The starting design was a 117-residue nanobody that sat against a YopX family protein from Lactiplantibacillus pentosus, using all three CDR loops and part of its framework. Every structure and binding effect described here came from computational prediction, not from a laboratory experiment.

Target: MIKFRAWDKVQKVMMVPRDMQTDSDGNIFYVEARSLDGEYDEGDLDVFELEQFTGLTDVNGKDIYEGDILENRKYRSIVKFARGKFLADVVGVISRFDLIGEIHGSKVIGNVHANPELLKG

Starting nanobody: QVQLQESGGGLVEAGGSLRLSCLGSGLISSLEAMGWFRQAPGKEREFVASIWTSIDLTNYADSVKGRFTISRDNAKNTVYLQMSSLKPEDTAVYYCAGLSMFEDMVWGQGTQVTVSS

Here is the predicted structure of the unmutated complex.
Amino acid sequence: MIKFRAWDKVQKVMMVPRDMQTDSDGNIFYVEARSLDGEYDEGDLDVFELEQFTGLTDVNGKDIYEGDILENRKYRSIVKFARGKFLADVVGVISRFDLIGEIHGSKVIGNVHANPELLKG
Amino acid sequence: QVQLQESGGGLVEAGGSLRLSCLGSGLISSLEAMGWFRQAPGKEREFVASIWTSIDLTNYADSVKGRFTISRDNAKNTVYLQMSSLKPEDTAVYYCAGLSMFEDMVWGQGTQVTVSS
């Protein structure tokens, strides 16, 4: 399933896309989004950071999105999308793993926008 | 299709506690967030609390902060609203709601909460 979360960089709130506009190449260039508490916003990717559902789940069956923070027995990592695939960037060091190799030992503990305190280090 | 069914409403004295439940069925994996609204007689429906399905992110209306707690049991596809220190002004029909991409909000049928003084 293709789905997204939309972090509103201006209002500092996570939202659910209501509508998205794409150009002829399929690139998203405009988003309308809302939250349950009645917040609405619309704009281009200067306003929103889109977080893709990876199609993968953590050890507890929790859906993993781009921007999520994972934790295993050894480290925390941030879910990123680059060069056509999802990656786990280890916090605090220059290490990057394919996400698909990390999911069996990791759990989602937060998100870079909602839980920035989890990135200290 | 997603269906939401509330339960746990009733009559309670001021200062008391009550737990509401919202059971989801159907294509519940499509929901990004779930939450609670309420509507008192003669007033507009207002937001109470929300919780995201995949991250521990909750939000509360100012009027209920510190008194109400929203939580989720993924194994039971159920969202809870634990209400404590209830006041007569909390009297309302409480609605469960769900939000998914590109869709209108999904609503339950509501459960009555009455706080007597």
């Amino acid at each position: 399933m293709i789905k997204f979360r939309a972090w509103d960089k201006v209002q500092k709130v996570m939202m659910v896309p209501r509508d998205m506009q794409t150009d002829s190449d399929g690139n998203i260039f405009y988003v309308e989004a809302r939250s349950l508490d009645g917040e609405y916003d619309e704009g281009d990717l200067d306003v929103f950071e889109l977080e893709q559902f990876t199609g993968l789940t953590d050890v507890n069956g929790k859906d993993i999105y781009e921007g999520d923070i994972l934790e295993n027995r050894k480290y925390r990592s941030i879910v990123k999308f680059a060069r056509g695939k999802f990656l786990a960037d280890v916090v605090g060091v220059i290490s990057r793993f394919d996400l698909i190799g990390e999911i069996h030992g990791s759990k989602v503990i937060g998100n870079v926008h909602a839980n920035p305190e989890l990135l200290k280090g | 299709q997603v269906q939401l069914q509330e339960s746990g409403g009733g009559l309670v004295e001021a200062g008391g506690s009550l737990r509401l439940s919202c059971l989801g069925s159907g294509l519940i994996s499509s929901l990004e967030a779930m939450g609670w609204f309420r509507q008192a007689p003669g007033k507009e429906r207002e937001f109470v609390a929300s919780i995201w399905t995949s991250i521990d992110l909750t939000n509360y209306a100012d009027s209920v902060k510190g008194r109400f707690t929203i939580s989720r049991d993924n194994a039971k596809n159920t969202v809870y609203l634990q209400m404590s220190s209830l006041k007569p002004e909390d009297t309302a029909v409480y609605y469960c709601a769900g939000l998914s991409m590109f869709e209108d909000m999904v609503w339950g049928q509501g459960t009555q909460v009455t706080v007597s003084s």

Residues are numbered sequentially along each chain, not by an antibody scheme. The target's Leu36 rested among the binder's Ala33, Phe37, Phe47, Ser50, Leu99 and Met105. In CDR2, Trp52 lay against target Arg5, Met14, Met15 and Val16, while CDR3 ran past target Pro17. Salt bridges joined binder Asp56 to target Lys62 and binder Asp104 to target Arg18. Each variant was built on the best design up to that point, called the parent.

The first mutation, Met101→Asp, replaced a CDR3 side chain that lay against the target's Lys3, Phe4, Val16 and Pro17. According to the prediction, the variant bound far worse than the parent. It had no reliable binding pose, perhaps because a short, charged side chain could not cover this largely nonpolar patch.

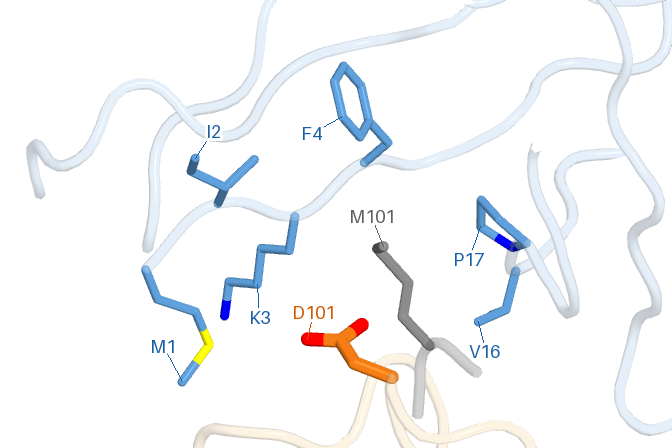
Met101→Asp overlaid on the parent's pose, with the old side chain in gray, the new one in orange, and target residues including Lys3, Phe4, Val16 and Pro17 in blue. These views use one predicted model apiece and draw its polar contacts as dashes; the text follows the consensus of the predictions, so the two can differ.

Ser50→Phe enlarged a CDR2 residue that touched target Leu36. The variant was predicted to associate much less readily than the parent, and its position on the target was uncertain. A phenyl ring may have crowded the space around the leucine.

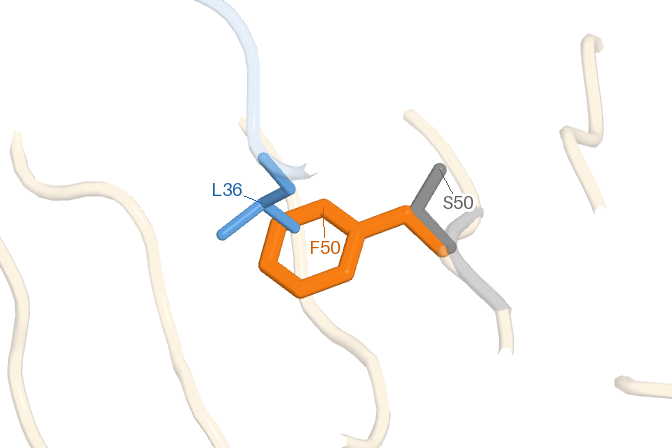
Ser50→Phe overlaid on the parent's pose, beside target Leu36.

Ala97→Gln altered the base of CDR3, where alanine only grazed target Leu36. The mutation was predicted to be highly detrimental to binding. No dependable complex emerged, so it is only a guess that the longer, polar side chain lacked room.

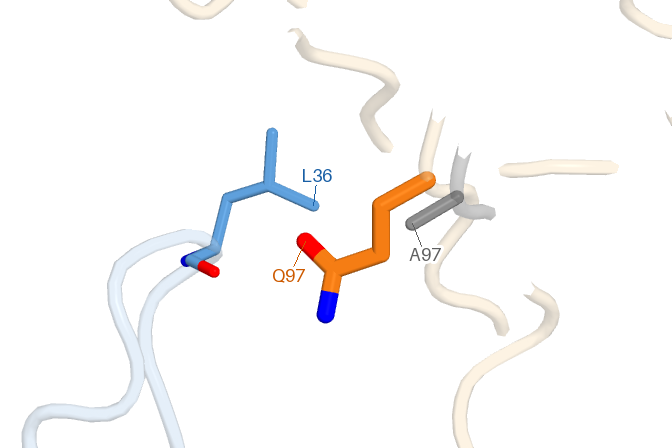
Ala97→Gln near target Leu36.

Asn59→Leu exchanged a CDR2 amide that hydrogen-bonded to target Asp37. In the modelled complex, the variant bound less favorably than the parent. Leucine still touched Asp37 but could not form the hydrogen bond, and binder Ala33 lost contact with target Leu36. The carboxylate probably preferred a polar neighbor.

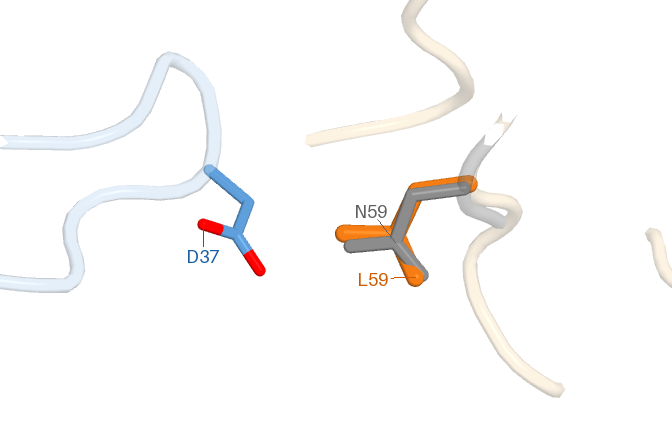
Asn59→Leu beside target Asp37.

Leu99→Tyr changed a CDR3 residue nestled against the target's Val16, Arg34, Ser35 and Leu36. The prediction had this variant binding better, and it became the parent. Tyrosine kept all those contacts except Ser35 and added a hydrogen bond to the Leu36 backbone. Binder Trp52 also reached Leu36, while binder Phe37 left it and binder Ser54 left target Asp63. Tyrosine likely suited this spot by pairing a ring for packing with a hydroxyl for the loop's backbone.

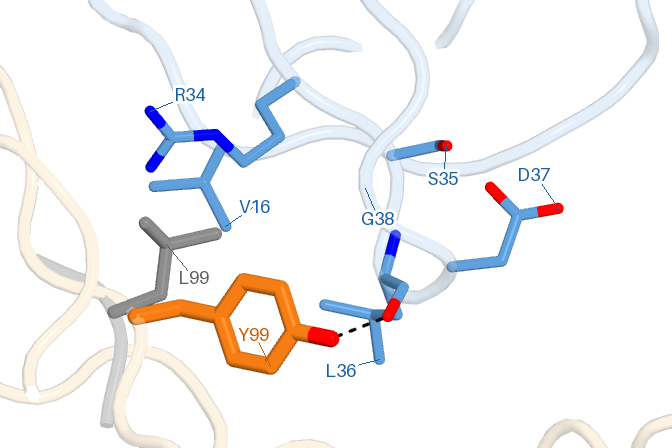
Leu99→Tyr with target Val16 and the stretch from Arg34 to Gly38.

Ala33→Val added bulk to a CDR1 residue touching target Leu36. The variant was predicted to associate about as readily as the parent and was not kept. Valine held the same contact, while gains and losses elsewhere may have cancelled out. Binder Tyr99, for example, traded its hydrogen bond to the Leu36 backbone for one to target Arg18.

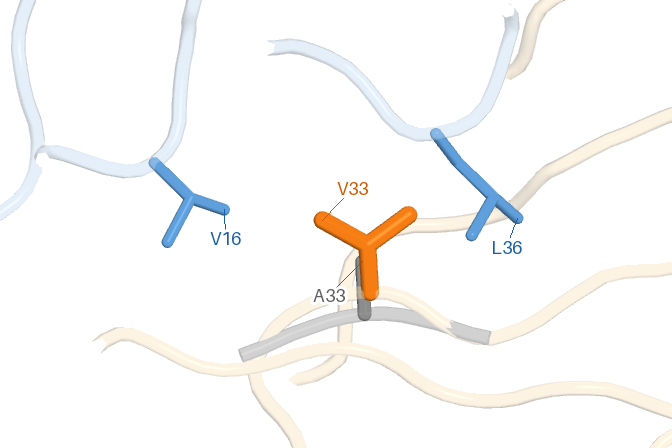
Ala33→Val with target Val16 and Leu36.

Thr53→Ser removed a methyl group from a CDR2 residue that had no consistent contact with the target. The mutation was predicted to hurt binding. Serine made no consistent contact either, and some reshuffling around target Leu36 did not clearly explain the loss. Threonine may have helped to shape the loop.

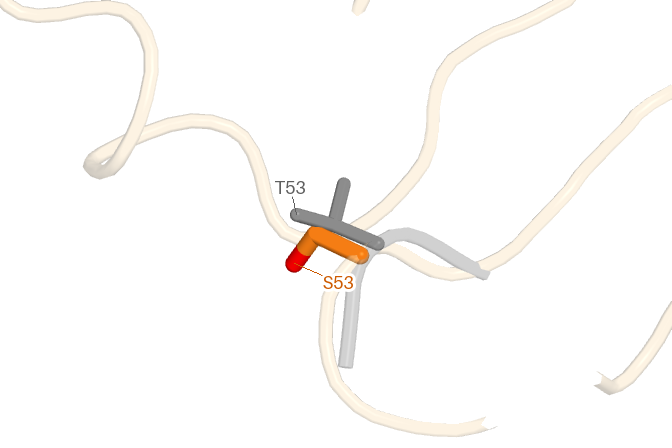
Thr53→Ser, with no target residue close enough to show.

Ser50→Trp placed a large indole where serine met target Leu36. In the computed complex, the variant bound far less favorably than the parent. The tryptophan touched Leu36, but the binder's Phe47 and Trp52 no longer did, and Tyr99 lost its hydrogen bond to that residue's backbone. New hydrogen bonds to target Asp37 and Arg18 apparently could not make up for displacing these neighbors.

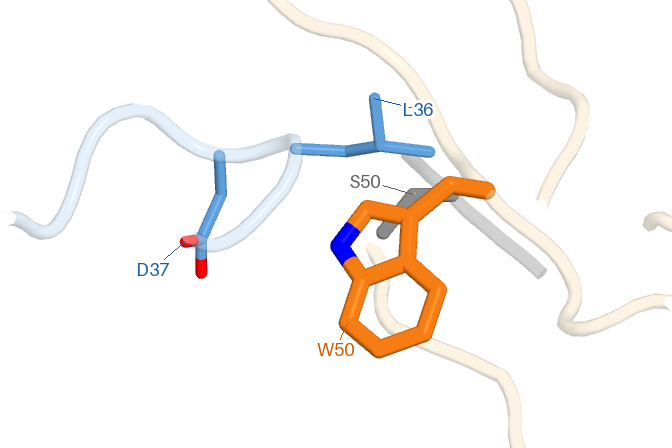
Ser50→Trp beside target Leu36 and Asp37.

Ile55→Asn changed a CDR2 residue that only brushed the target's Arg5, Lys62, Asp68, Val108, Gly110 and Asn111. According to the prediction, binding was far worse than the parent's, and the pose was unresolved. Such light contacts hardly explained so large a drop, though isoleucine may have provided useful nonpolar cover or supported the loop.

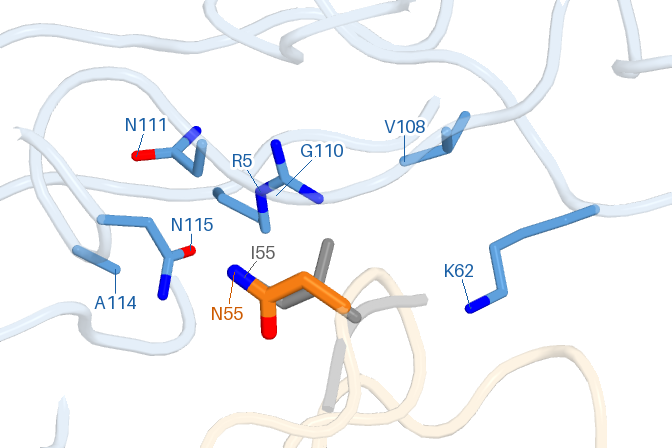
Ile55→Asn overlaid on the parent's pose, near target Arg5, Lys62, Val108, Gly110 and Asn111.

Met105→Ile altered a CDR3 residue that, in this parent, leaned on target Arg34. The variant was predicted to associate more readily, so Ile105 was carried forward with Tyr99. Isoleucine touched target Leu36 instead, and binder Phe37 rejoined that leucine as Ala33 and Trp52 withdrew. Binder Ser30 and Tyr99 picked up target Met1 and Arg18, respectively, while binder Glu32 lost a hydrogen bond to target Tyr65. A compact, branched side chain plausibly fitted better beside Leu36.

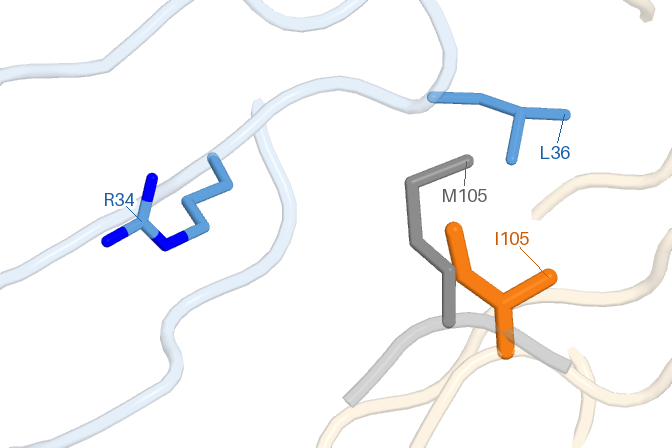
Met105→Ile with target Arg34 and Leu36.

Met101→Asp was tried on this new parent, where methionine still touched target Lys3, Phe4, Val16 and Pro17. It was predicted to be severely detrimental, again leaving no trustworthy pose. The gains elsewhere did not seem to make a carboxylate any more tolerable here.

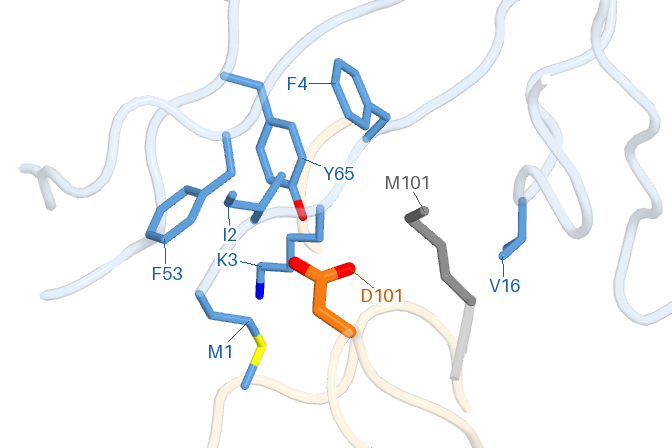
Met101→Asp overlaid on the parent's pose, with target residues including Lys3, Phe4, Val16 and Tyr65.

Ser50→Phe also returned, replacing the serine against target Leu36. In the modelled complex, the variant bound less favorably than the parent. This time the ring settled against Leu36 and Asp37, but binder Phe47 lost Leu36 and binder Met101 lost target Val16. Like tryptophan, phenylalanine appeared to compete with Phe47 for the same surface.

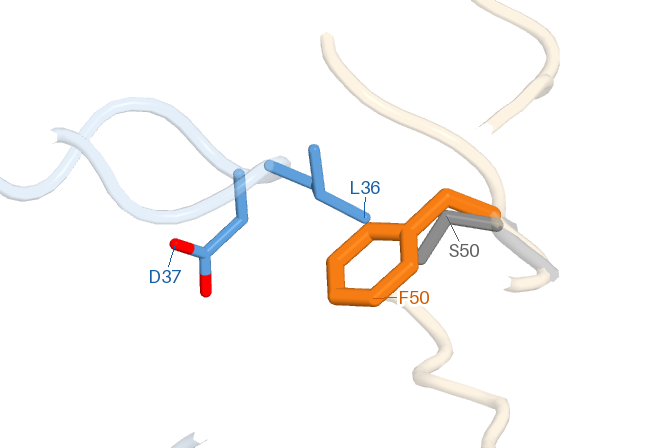
Ser50→Phe beside target Leu36 and Asp37.

Glu32→Trp swapped a CDR1 carboxylate resting on target Val16 for an aromatic side chain. The prediction had the variant binding far worse than the parent. Tryptophan touched target Lys3 and Val16 and hydrogen-bonded to the Phe4 backbone, while binder Tyr99 lost Val16 and Arg18 but regained its bond to the Leu36 backbone. These contacts did not account for the drop, although the ring may have been too bulky.

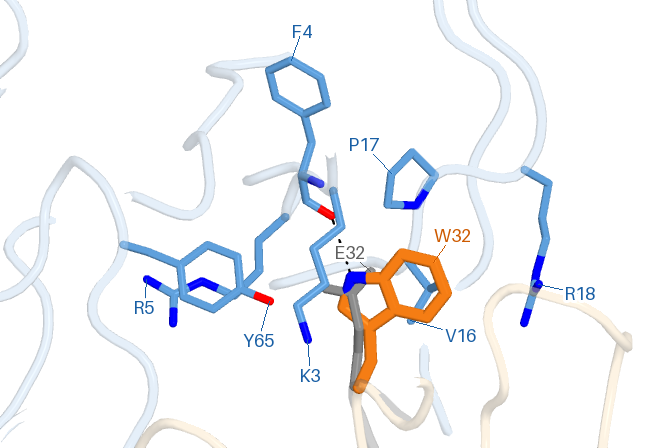
Glu32→Trp among target Lys3, Phe4, Val16 and Tyr65.

Met101→Gln put an amide of similar length where methionine met target Lys3, Phe4, Val16 and Pro17. The variant was predicted to associate less readily than the parent. Glutamine kept most of the packing, hydrogen-bonded to the Phe4 backbone, and bonded to target Arg18 through its own backbone. However, it no longer packed against Phe4, the binder's Asp104 lost its salt bridge, and CDR1 lost contacts with target Met1 and Lys3. The new hydrogen bonds were probably a poor trade.

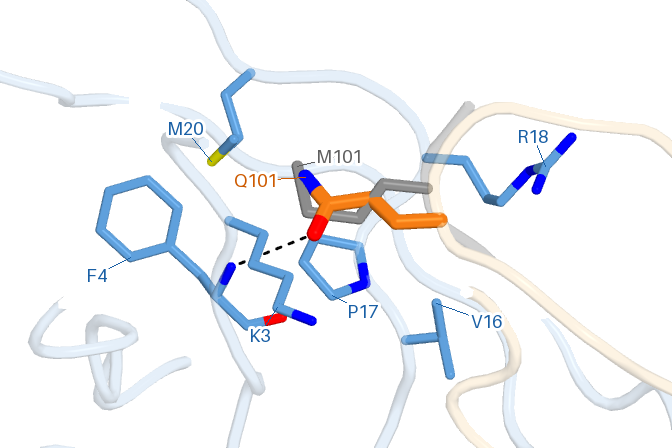
Met101→Gln with target Lys3, Phe4, Val16, Pro17 and Arg18.

Glu32→Gln removed the charge from the side chain on target Val16 while preserving its size. In the computed complex, the variant bound far more favorably, and it became the parent. Glutamine gave up Val16 and hydrogen-bonded to both Tyr65 and the Phe4 backbone of the target. Binder Ala33 and Trp52 returned to target Leu36, and Ser54 to target Asp63, although Phe37 and Tyr99 lost some packing.

An amide can both donate and accept hydrogen bonds, whereas a charged glutamate can only accept them. Since tryptophan had also reached the Phe4 backbone, that bond alone was unlikely to be the explanation. Glutamine's advantage was probably that it satisfied both partners without adding bulk.

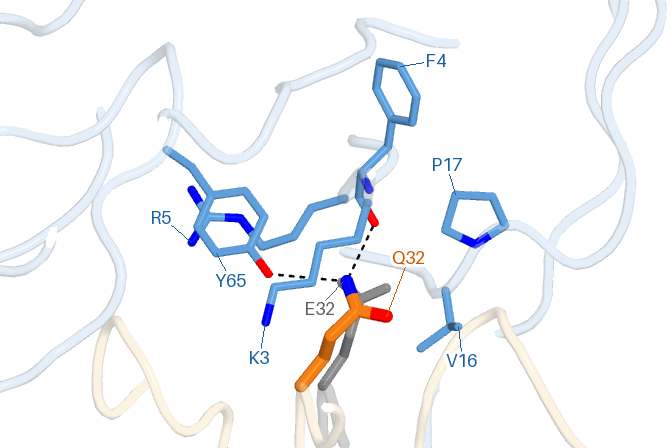
Glu32→Gln among target Lys3, Phe4, Val16 and Tyr65.

Ile55→Phe enlarged a CDR2 residue that now rested on target Gly110. The mutation was predicted to be roughly neutral and was not retained. The ring spread across target Arg5, Met14, Gly110 and Asn111, and binder Asn74 gained hydrogen bonds to the backbones of target Asn60 and Gly61. Set beside the asparagine result, this suggested that nonpolar character mattered more here than extra contacts.

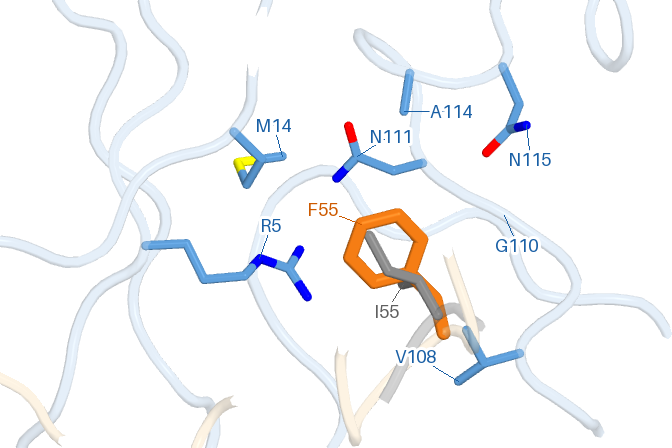
Ile55→Phe with target Arg5, Met14, Gly110 and Asn111.

Ile51→Val shortened a CDR2 residue that scarcely reached target Leu36. In the modelled complex, the variant bound about as favorably as the parent, which stayed in place. The contacts were unchanged, as might be expected of a conservative swap with so little direct involvement in the interface.

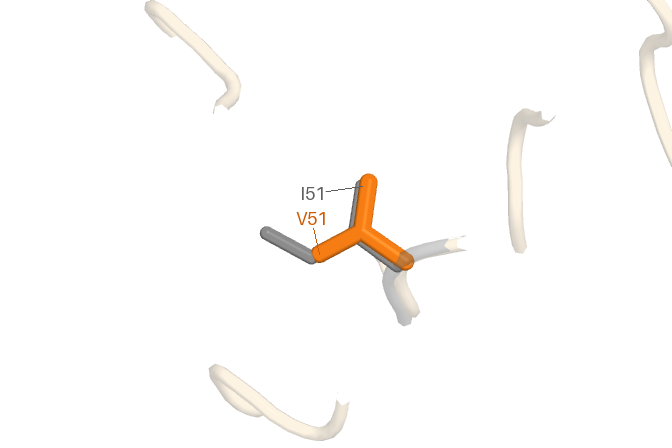
Ile51→Val, with no target residue near enough to be drawn.

Met101→Gln was then made in the Gln32 parent, where methionine touched target Lys3, Phe4 and Pro17. According to the prediction, the variant bound far worse. Glutamine again exchanged packing against Phe4 for a hydrogen bond to its backbone, and the recently regained contacts of binder Ala33, Trp52 and Ser54 disappeared. Gln32 and Gln101 may also have interfered with each other at the same stretch of backbone.

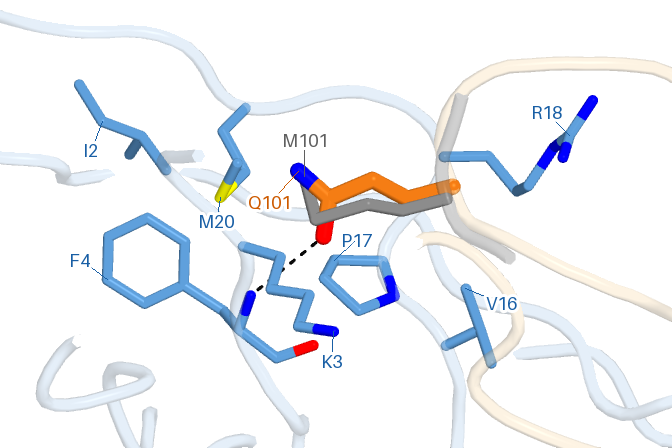
Met101→Gln with target residues including Lys3, Phe4 and Pro17.

Met101→Leu offered the same Lys3, Phe4 and Pro17 patch of the target a branched, nonpolar side chain. The variant was predicted to associate much less readily than the parent and could not be placed with confidence. Being hydrophobic was apparently not enough, and methionine's reach and flexible, unbranched shape probably mattered too.

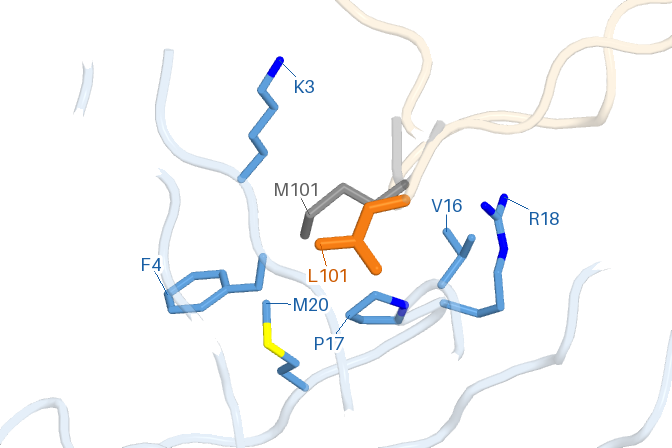
Met101→Leu overlaid on the parent's pose, near target Lys3, Phe4, Val16 and Pro17.

The best design overall combined Glu32→Gln, Leu99→Tyr and Met105→Ile. It was predicted to bind far better than the starting nanobody, with a confidently modelled interface.

Final nanobody: QVQLQESGGGLVEAGGSLRLSCLGSGLISSLQAMGWFRQAPGKEREFVASIWTSIDLTNYADSVKGRFTISRDNAKNTVYLQMSSLKPEDTAVYYCAGYSMFEDIVWGQGTQVTVSS

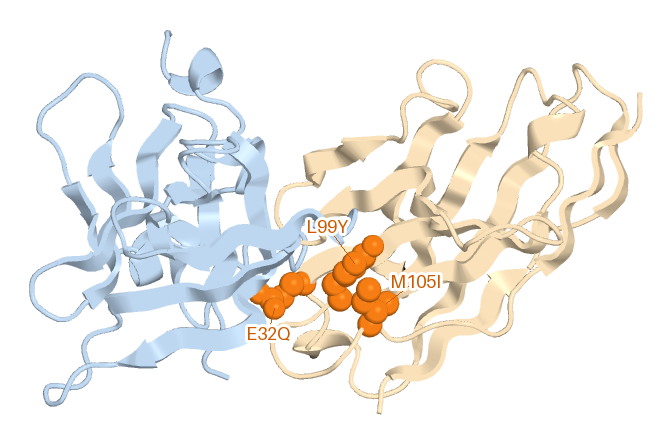
The whole final complex, with the target in pale blue, the binder in pale orange, and the side chains of Gln32, Tyr99 and Ile105 as orange spheres.

The predictions favored a close fit at two parts of this target. Near the target's N-terminus, they preferred methionine at binder position 101 to cover Lys3, Phe4 and Pro17, and a neutral glutamine at 32 to link the Phe4 backbone with Tyr65. Around target Leu36, they favored a cradle of aromatic residues at binder positions 47, 52 and 99, with Tyr99 adding a backbone hydrogen bond, a small serine at 50, and alanine or valine at 33. Isoleucine was preferred to methionine at 105, although its direct contact did not persist in the final model. Binder Phe47, Trp52 and the salt-bridging Asp56 and Asp104 were never mutated, so their importance rested on contacts alone.

Elsewhere on the binder, the predictions favored a nonpolar residue at 55 and keeping Thr53, Asn59 and Ala97, even though none of those three made a firm contact in the final complex. They argued against large rings at 32 or 50, and against giving up methionine's fit at 101 for a charge, a branch or an extra hydrogen bond.